# Binding an SH3 domain-containing protein along a strand edge

How can a small protein grip a surface where hydrophobic side chains, charged groups and open backbone lie side by side? It must cover the greasy parts without depriving the polar ones of water or a partner. This is the problem that an SH3 domain-containing protein from Nocardiopsis poses for a 63-residue minibinder.

Target sequence: MRILQGAGAAACAAVLAMAPVQAAQAGEPVCEQVASARDSTGATLWIETCDPYAVRAGGENLAPGATVVLREAGKGMYLAEATVAEGEDWAVTEYWSGYVGYGEDRPYGHVATVDIGDGNELILRDF

Starting binder: PTFIYDTADDALAVLDRLKDEGHPIEYEIVRKGGKIWLDLADEDLRQPVYRIHDEYGIPYEEA

Computed backbone of the complex, before any changes:
């Protein structure tokens, strides 16, 4: 999956067929999943980064009400979150791109977390 | 090996230091029962982790 807009429902895939010649042209972000984790219950958590810079996190096989949270690794600054909607089993945060214009993009990286039930939490560092 | 920490920051500091030292890392971090569980796939990381614990003064338990 490749994301052109910050719509958290990238799994809807309805827009991909409409990205002909102008997709991936100059100025289009290049996005890549840079880290992922899975727990024993099958819940997943991942982090995606883009060039030019943007970052988001998401997860699958999650319970409704579970919240994916994305933070900066160094100071722990809160960047984004998304909560699994009723009737769904996934969530994806909006893109965060607040580092645009820094001399160095991301000296610390990111940490994502997600509730996986019973007060437990999956934690992912994107290095 | 599996190590248990009081805080996510402690577990992440160990993991970041292992990465900075160039170890190939397969890992899993989960908060369970109010503690942070770091599972490392490579048994050979045990000694580096003990050293990092001593160096940083990180309290830990070993599962």
């Amino acid at each position: 999956m490749r994301i052109l807009q910050g719509a958290g429902a990238a799994a809807c895939a309805a827009v991909l067929a409409m990205a002909p010649v102008q997709a991936a042209q100059a100025g289009e972000p290049v996005c890549e999943q840079v880290a992922s984790a899975r727990d024993s219950t099958g819940a997943t958590l991942w982090i995606e980064t883009c060039d030019p810079y943007a970052v988001r996190a998401g997860g699958e096989n999650l319970a409704p009400g579970a919240t994916v949270v994305l933070r900066e690794a160094g100071k722990g600054m809160y960047l984004a979150e998304a909560t699994v909607a009723e009737g769904e089993d996934w969530a994806v945060t909006e893109y965060w791109s607040g580092y645009v214009g820094y001399g160095e993009d991301r000296p610390y990286g990111h940490v994502a977390t997600v509730d996986i039930g019973d007060g437990n939490e999956l934690i992912l560092r994107d290095f | 090996p599996t190590f248990i920490y009081d805080t996510a920051d402690d577990a992440l500091a160990v993991l970041d230091r292992l990465k900075d030292e160039g170890h190939p890392i397969e890992y899993e971090i989960v908060r369970k029962g109010g503690k942070i569980w770091l599972d490392l796939a490579d048994e050979d990381l045990r000694q580096p982790v003990y050293r990092i614990h001593d160096e940083y003064g990180i309290p830990y338990e070993e599962a």

At the outset, binder strand 2 pairs with the target's backbone at Glu121 and Ile123, while binder helix 1 lies against the target's Val111, Arg125 and Phe127. All structures here are modelled, and the effects on binding are computed estimates that no experiment has tested. Each design mutates the incumbent, the best binder so far.

## 1. p.Lys19His

Binder Lys19, on helix 1, rests against target Phe127. What happens with histidine in its place?

Prediction: The design binds more tightly in the model and becomes the incumbent. His19 keeps the contact, and its compact ring may suit the aromatic partner better than a flexible, charged chain.

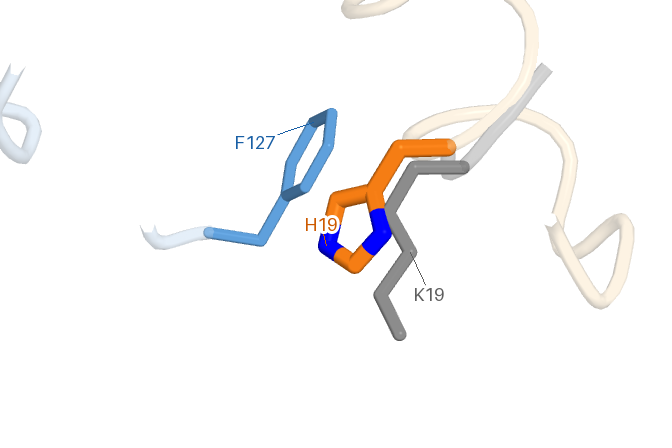
Close-up of p.Lys19His with target Phe127, the old side chain gray, the new one orange and the target blue. Dashes in these pictures mark polar contacts in a single prediction; the discussion ignores those that don't recur across predictions.

## 2. p.His19Trp

Binder His19 now meets target Phe127. How does tryptophan's larger ring compare?

Prediction: It is expected to hurt badly, and His19 stays. No reliable binding arrangement emerges, possibly because the indole is too bulky.

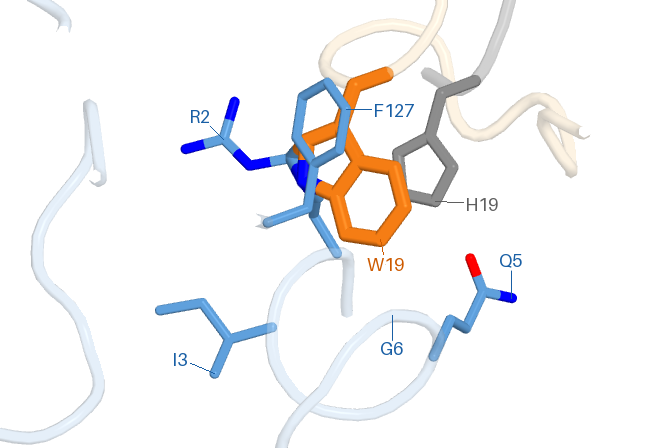
The p.His19Trp site with target Arg2, Ile3, Gln5, Gly6 and Phe127.

## 3. p.Ile29Met + p.Val30Leu

On binder strand 2, Ile29 contacts target Ile123 through both packing and backbone hydrogen bonding, while Val30 grazes target Ile116, Glu121 and Leu122. What follows from swapping both for other nonpolar residues?

Prediction: The modelled interface improves, and both mutations carry forward. Met29 preserves the old interactions, and Leu30 brushes target Glu121, Leu122 and Ile123. The fit may be better, but neither mutation can be credited alone.

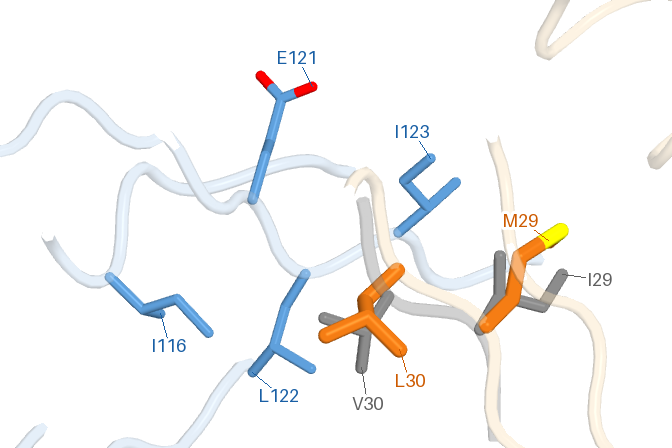
The p.Ile29Met + p.Val30Leu pair with target Ile116, Glu121, Leu122 and Ile123.

## 4. p.Arg31Tyr

Binder Arg31, on strand 2, engages target Glu121 through backbone pairing, packing and a salt bridge. What does tyrosine do here?

Prediction: This design is inferior by the score, so arginine remains. Pairing and packing survive in a shifted pose, which makes the lost salt bridge the likely cost.

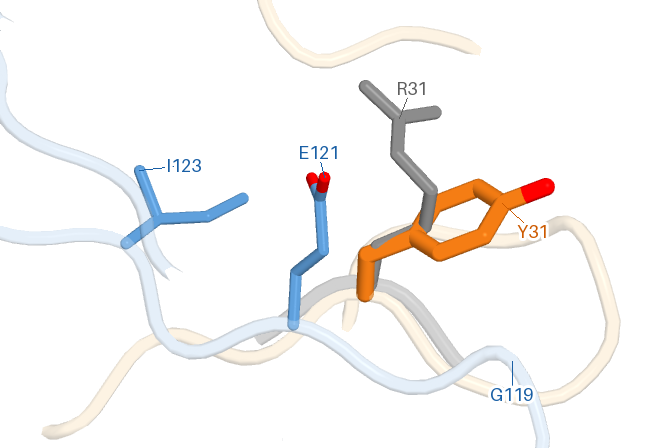
The p.Arg31Tyr site with target Gly119, Glu121 and Ile123.

## 5. p.Tyr27Glu

Binder Tyr27, on strand 2, hydrogen-bonds to the backbone of target Arg125 and leans on target Phe127. How does a negative charge fare near that arginine?

Prediction: The mutation is predicted to be severely damaging and is dropped. The binder's placement becomes uncertain, plausibly because glutamate supplies neither a ring nor a hydroxyl donor.

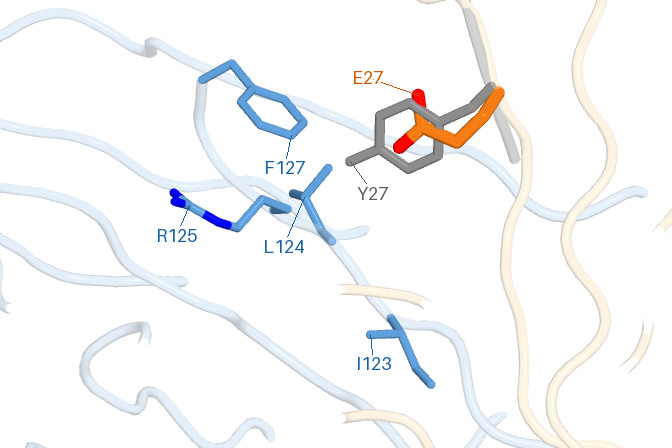
The p.Tyr27Glu variant laid onto the earlier design's pose, with target Ile123, Leu124, Arg125 and Phe127.

## 6. p.Ile36Leu

Binder Ile36 reaches from strand 3 to touch target Ile123. Does it matter where the side chain branches?

Prediction: Leucine is far inferior by the score, and Ile36 stays. No dependable complex is obtained, so contacts cannot explain the size of the loss. Isoleucine's beta branching may support the strand or its packing.

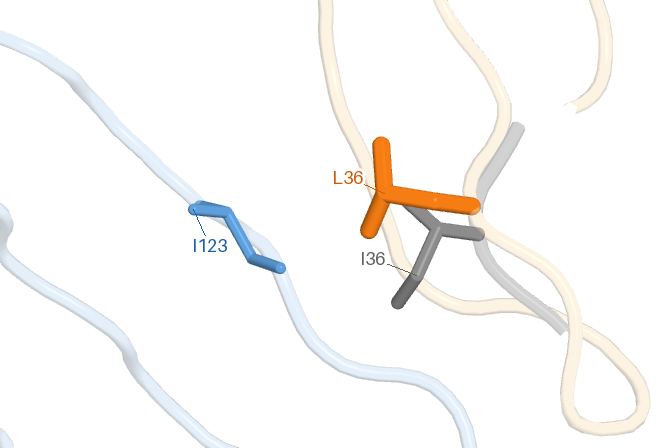
The p.Ile36Leu site beside target Ile123.

## 7. p.Asp20Ala

Binder Asp20, on helix 1, has no consistent target partner. What comes of removing its charge?

Prediction: Alanine is predicted to be tolerated, with no clear gain, and the incumbent stands. Although the pose moves, Ala20 likewise makes no lasting contact.

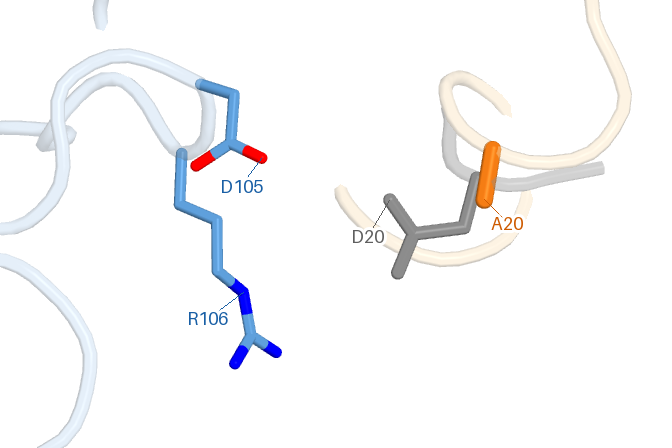
The p.Asp20Ala site with target Asp105 and Arg106.

## 8. p.Leu12Asp

Binder Leu12, on helix 1, nestles against target Val111 and Arg125. Which suits this spot, hydrocarbon or carboxylate?

Prediction: The aspartate design is predicted to bind far more weakly and is set aside. Asp12 keeps touching target Arg125 and forms a salt bridge with it, but loses target Val111. The pose shifts, and binder Ile36 parts from target Ile123. The ion pair apparently cannot repay the lost hydrophobic packing.

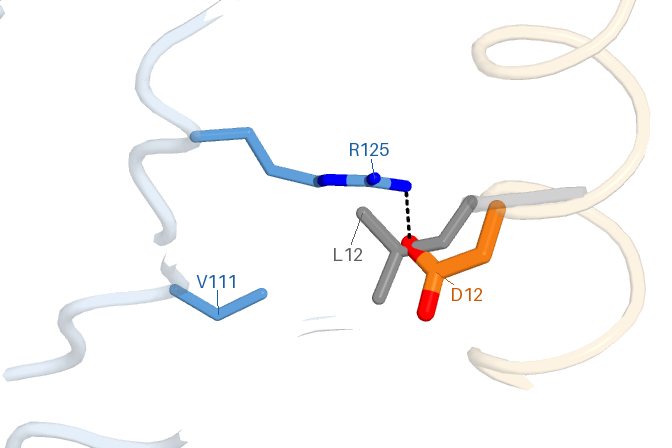
The p.Leu12Asp site with target Val111 and Arg125.

## 9. p.His19Asn

Binder His19 lies against target Phe127. What if a smaller amide replaces its ring?

Prediction: The change is expected to hurt, so histidine is retained. Asn19 still reaches the phenylalanine but probably offers it less surface. Given the tryptophan result, size alone is not the explanation.

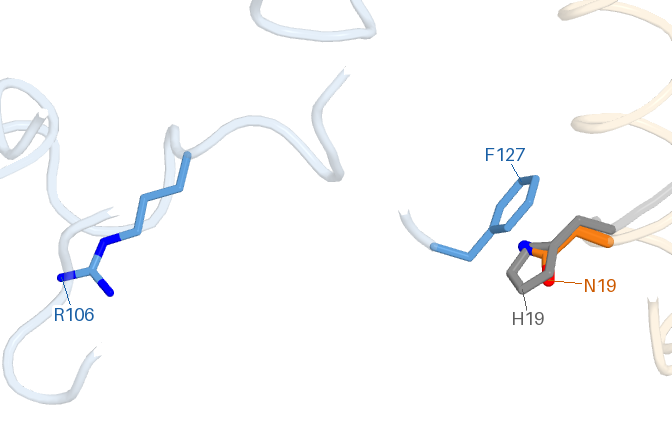
The p.His19Asn site with target Arg106 and Phe127.

## 10. p.Asp20Gln + p.Tyr27Leu

Binder Asp20 lacks a regular contact, whereas binder Tyr27 engages the target's Arg125 backbone and Phe127. How do glutamine and leucine perform together?

Prediction: The pair is far inferior by the score, gives no trustworthy pose and is discarded. The earlier designs make loss of tyrosine the likelier cause, though this one cannot separate the mutations.

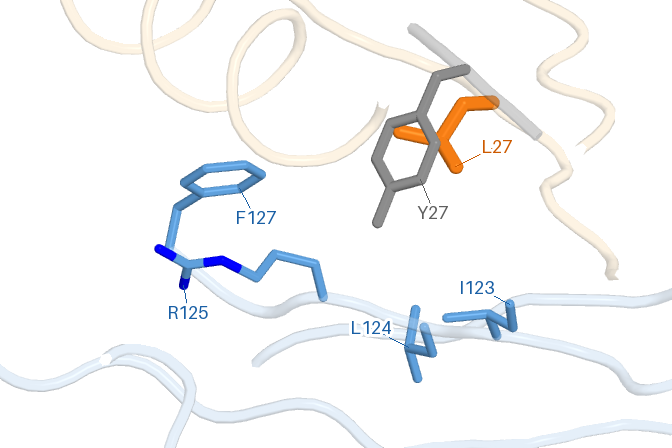
The p.Tyr27Leu site with target Ile123, Leu124, Arg125 and Phe127.

## 11. p.Gln47Asp

Binder Gln47 sits on helix 2 without persistent target contact. Does a negative charge there register?

Prediction: The design is essentially level by the score, and the incumbent holds. Asp47 also stays clear of the target, which probably explains the indifference.

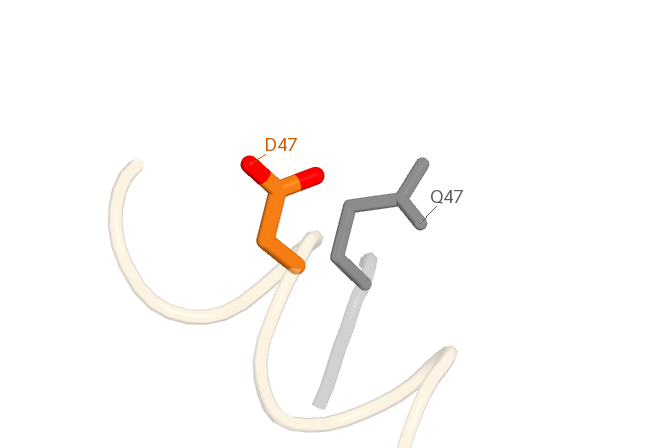
The p.Gln47Asp site, with no target residue near enough to draw.

## 12. p.Met29Glu

Binder Met29 pairs its backbone with target Ile123 and also lies against that residue. What does glutamate, of similar length, bring?

Prediction: It is predicted to be highly damaging, and methionine stays. The model finds no convincing placement. Burying a carboxylate against isoleucine would probably cost hydration with nothing in return.

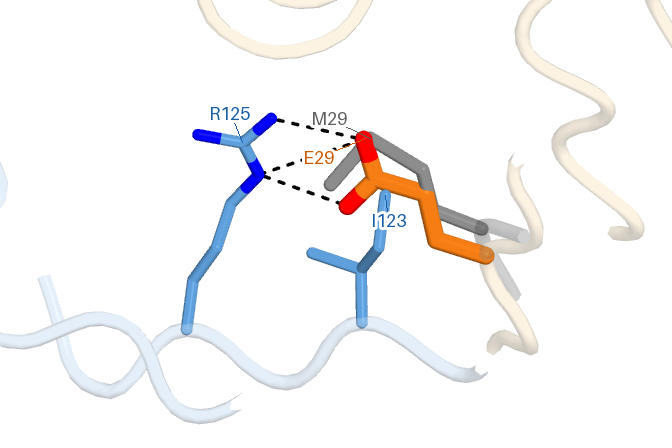
The p.Met29Glu site with target Ile123 and Arg125.

## 13. p.Thr2Val

Binder Thr2, on strand 1, has no stable contact with the target. What if its hydroxyl becomes a methyl?

Prediction: The swap is expected neither to help nor to hurt, and is not adopted. Val2 has a similar shape and also lacks a regular target partner.

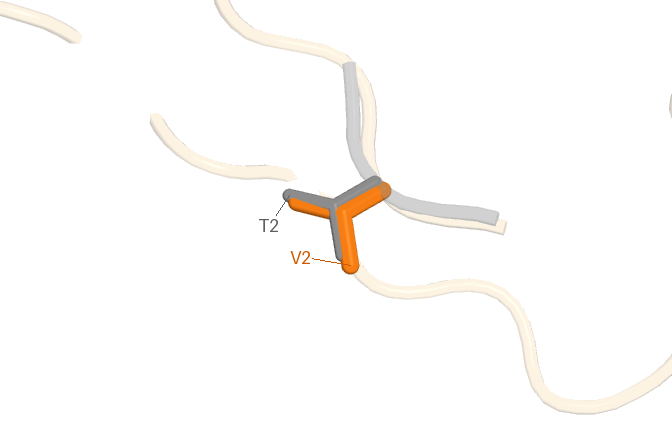
The p.Thr2Val site, with no target residue within drawing range.

## 14. p.Asp16Pro

Binder Asp16, on helix 1, forms a salt bridge with target Arg125. How does rigid proline fare?

Prediction: Much weaker binding is expected, with no credible docking, so Asp16 remains. Proline removes both the charge and a backbone NH that the helix would use; either loss could contribute.

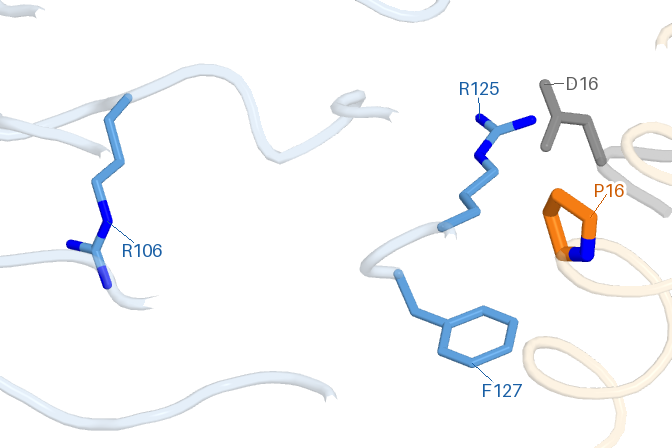
The p.Asp16Pro site with target Arg106, Arg125 and Phe127.

## 15. p.Tyr27Gln

Binder Tyr27 links the target's Arg125 backbone and Phe127. What happens with glutamine, another neutral hydrogen-bond donor?

Prediction: The modelled interface deteriorates, and tyrosine is kept. Gln27 only skims both partners, and binder Ile36 loses target Ile123. Glutamine probably lacks the reach and rigidity to place its donor.

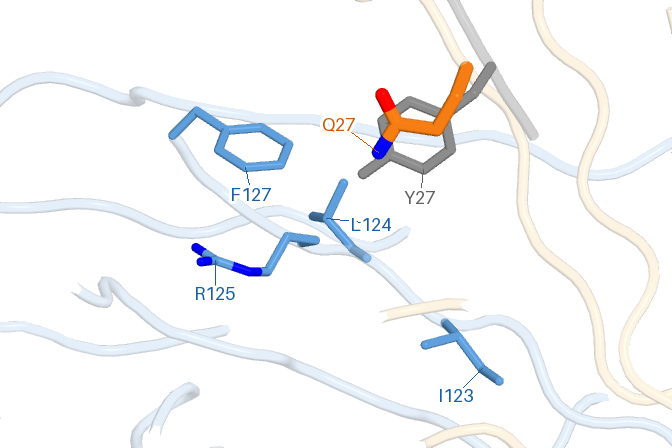
The p.Tyr27Gln site with target Ile123, Leu124, Arg125 and Phe127.

## 16. p.Ala8Leu

Binder Ala8, on helix 1, scarcely reaches target Ile123. What does extra bulk do?

Prediction: Leucine is predicted to be advantageous and joins the incumbent. The pose adjusts and Leu8 settles against target Ile123, probably burying hydrophobic surface that alanine leaves open.

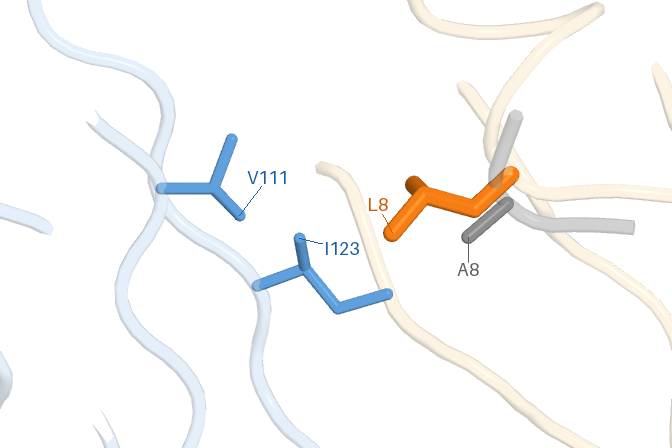
The p.Ala8Leu site with target Val111 and Ile123.

## 17. p.Tyr27Phe

In the incumbent's pose, binder Tyr27 has backbone pairing and packing with target Ile3, and still hydrogen-bonds to the target's Arg125 backbone. What follows from deleting its hydroxyl?

Prediction: The design is predicted to bind more weakly, and Tyr27 stays. The binder shifts, and Phe27 rests on target Arg125 without the hydrogen bond or the contacts to target Ile3. The hydroxyl appears to help anchor the ring.

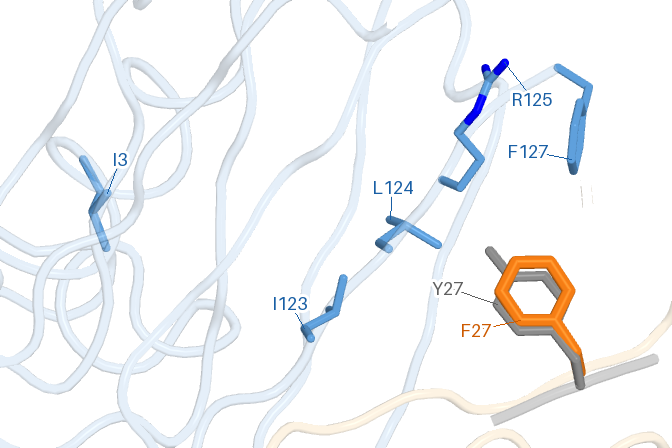
The p.Tyr27Phe site with target Ile3, Ile123, Leu124, Arg125 and Phe127.

## 18. p.Glu28Leu

Binder Glu28, on strand 2, touches target Met1 and hydrogen-bonds to its backbone. How does a nonpolar side chain compare?

Prediction: This design is superior by the score and becomes the incumbent. In a shifted pose, Leu28 lies against target Asp39 and binder Leu30 gains packing with target Leu122, while binder Leu15 leaves target Phe127. Closer packing along the strand may outweigh the contacts surrendered.

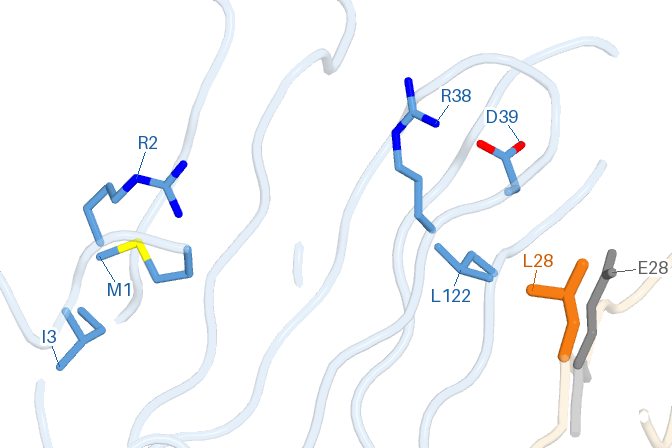
The p.Glu28Leu site with target Met1, Arg2, Ile3, Arg38, Asp39 and Leu122.

## 19. p.His19Tyr + p.Met29Tyr

Binder His19 touches target Phe127, and binder Met29 pairs with and rests against target Ile123. What does tyrosine at both positions produce?

Prediction: The combination is expected to hurt greatly, and the incumbent is unchanged. No well-defined complex results. Crowding is plausible, but either mutation or both could be responsible.

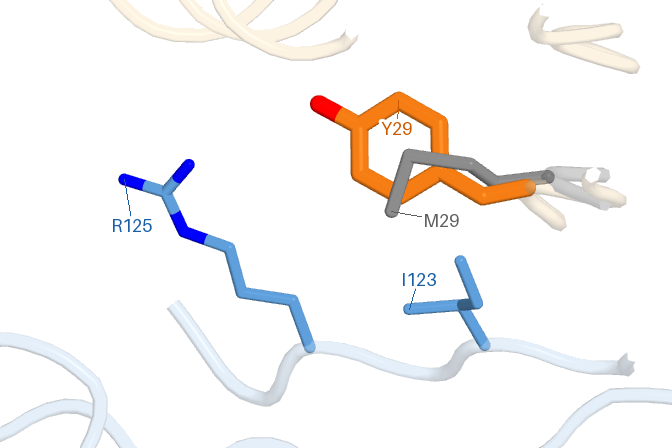
The p.Met29Tyr site with target Ile123 and Arg125.

## What this target wants

The best design overall is design 18, which carries p.Ala8Leu + p.Lys19His + p.Glu28Leu + p.Ile29Met + p.Val30Leu. It is far superior to the start by the score, and its interface is modelled with confidence.

Final binder: PTFIYDTLDDALAVLDRLHDEGHPIEYLMLRKGGKIWLDLADEDLRQPVYRIHDEYGIPYEEA

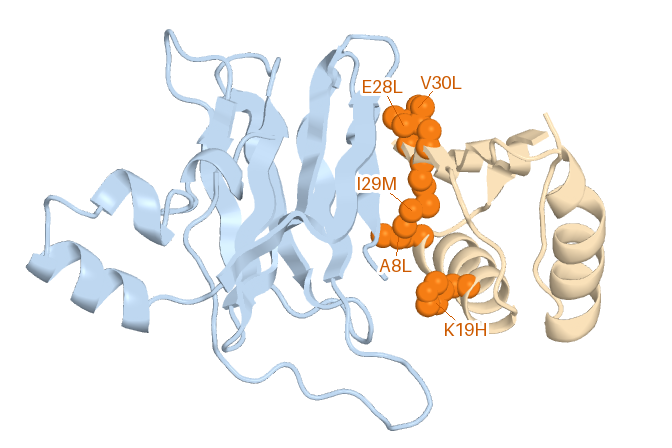
The whole final complex, target pale blue and binder pale orange, with side chains that differ from the start shown as orange spheres.

The predictions favor a binder strand that pairs with target Ile123 and Glu121 through binder positions 29 and 31. Position 29 suits a nonpolar chain such as methionine, and position 31 an arginine that adds a salt bridge. At binder position 27, tyrosine outperforms every replacement tried, probably because its ring holds a hydroxyl toward the target's Arg125 backbone. Binder Leu28 and Leu30 add packing against target Asp39 and Leu122, respectively. Binder Lys32 touches target Asn120, though its importance is untested.

On binder helix 1, the predictions favor leucines at positions 8 and 12 to cover target Ile123 and Val111, aspartate at 16 facing target Arg125, and a compact histidine ring at 19 against target Phe127. Binder strand 3 does better with isoleucine than leucine at 36, while the single mutations at binder positions 2, 20 and 47 make little difference.

The changes to avoid, by these predictions, are carboxylates at the binder's hydrophobic positions 12 and 29, proline at 16, a ring as large as tryptophan's at 19, and loss of the tyrosine at 27.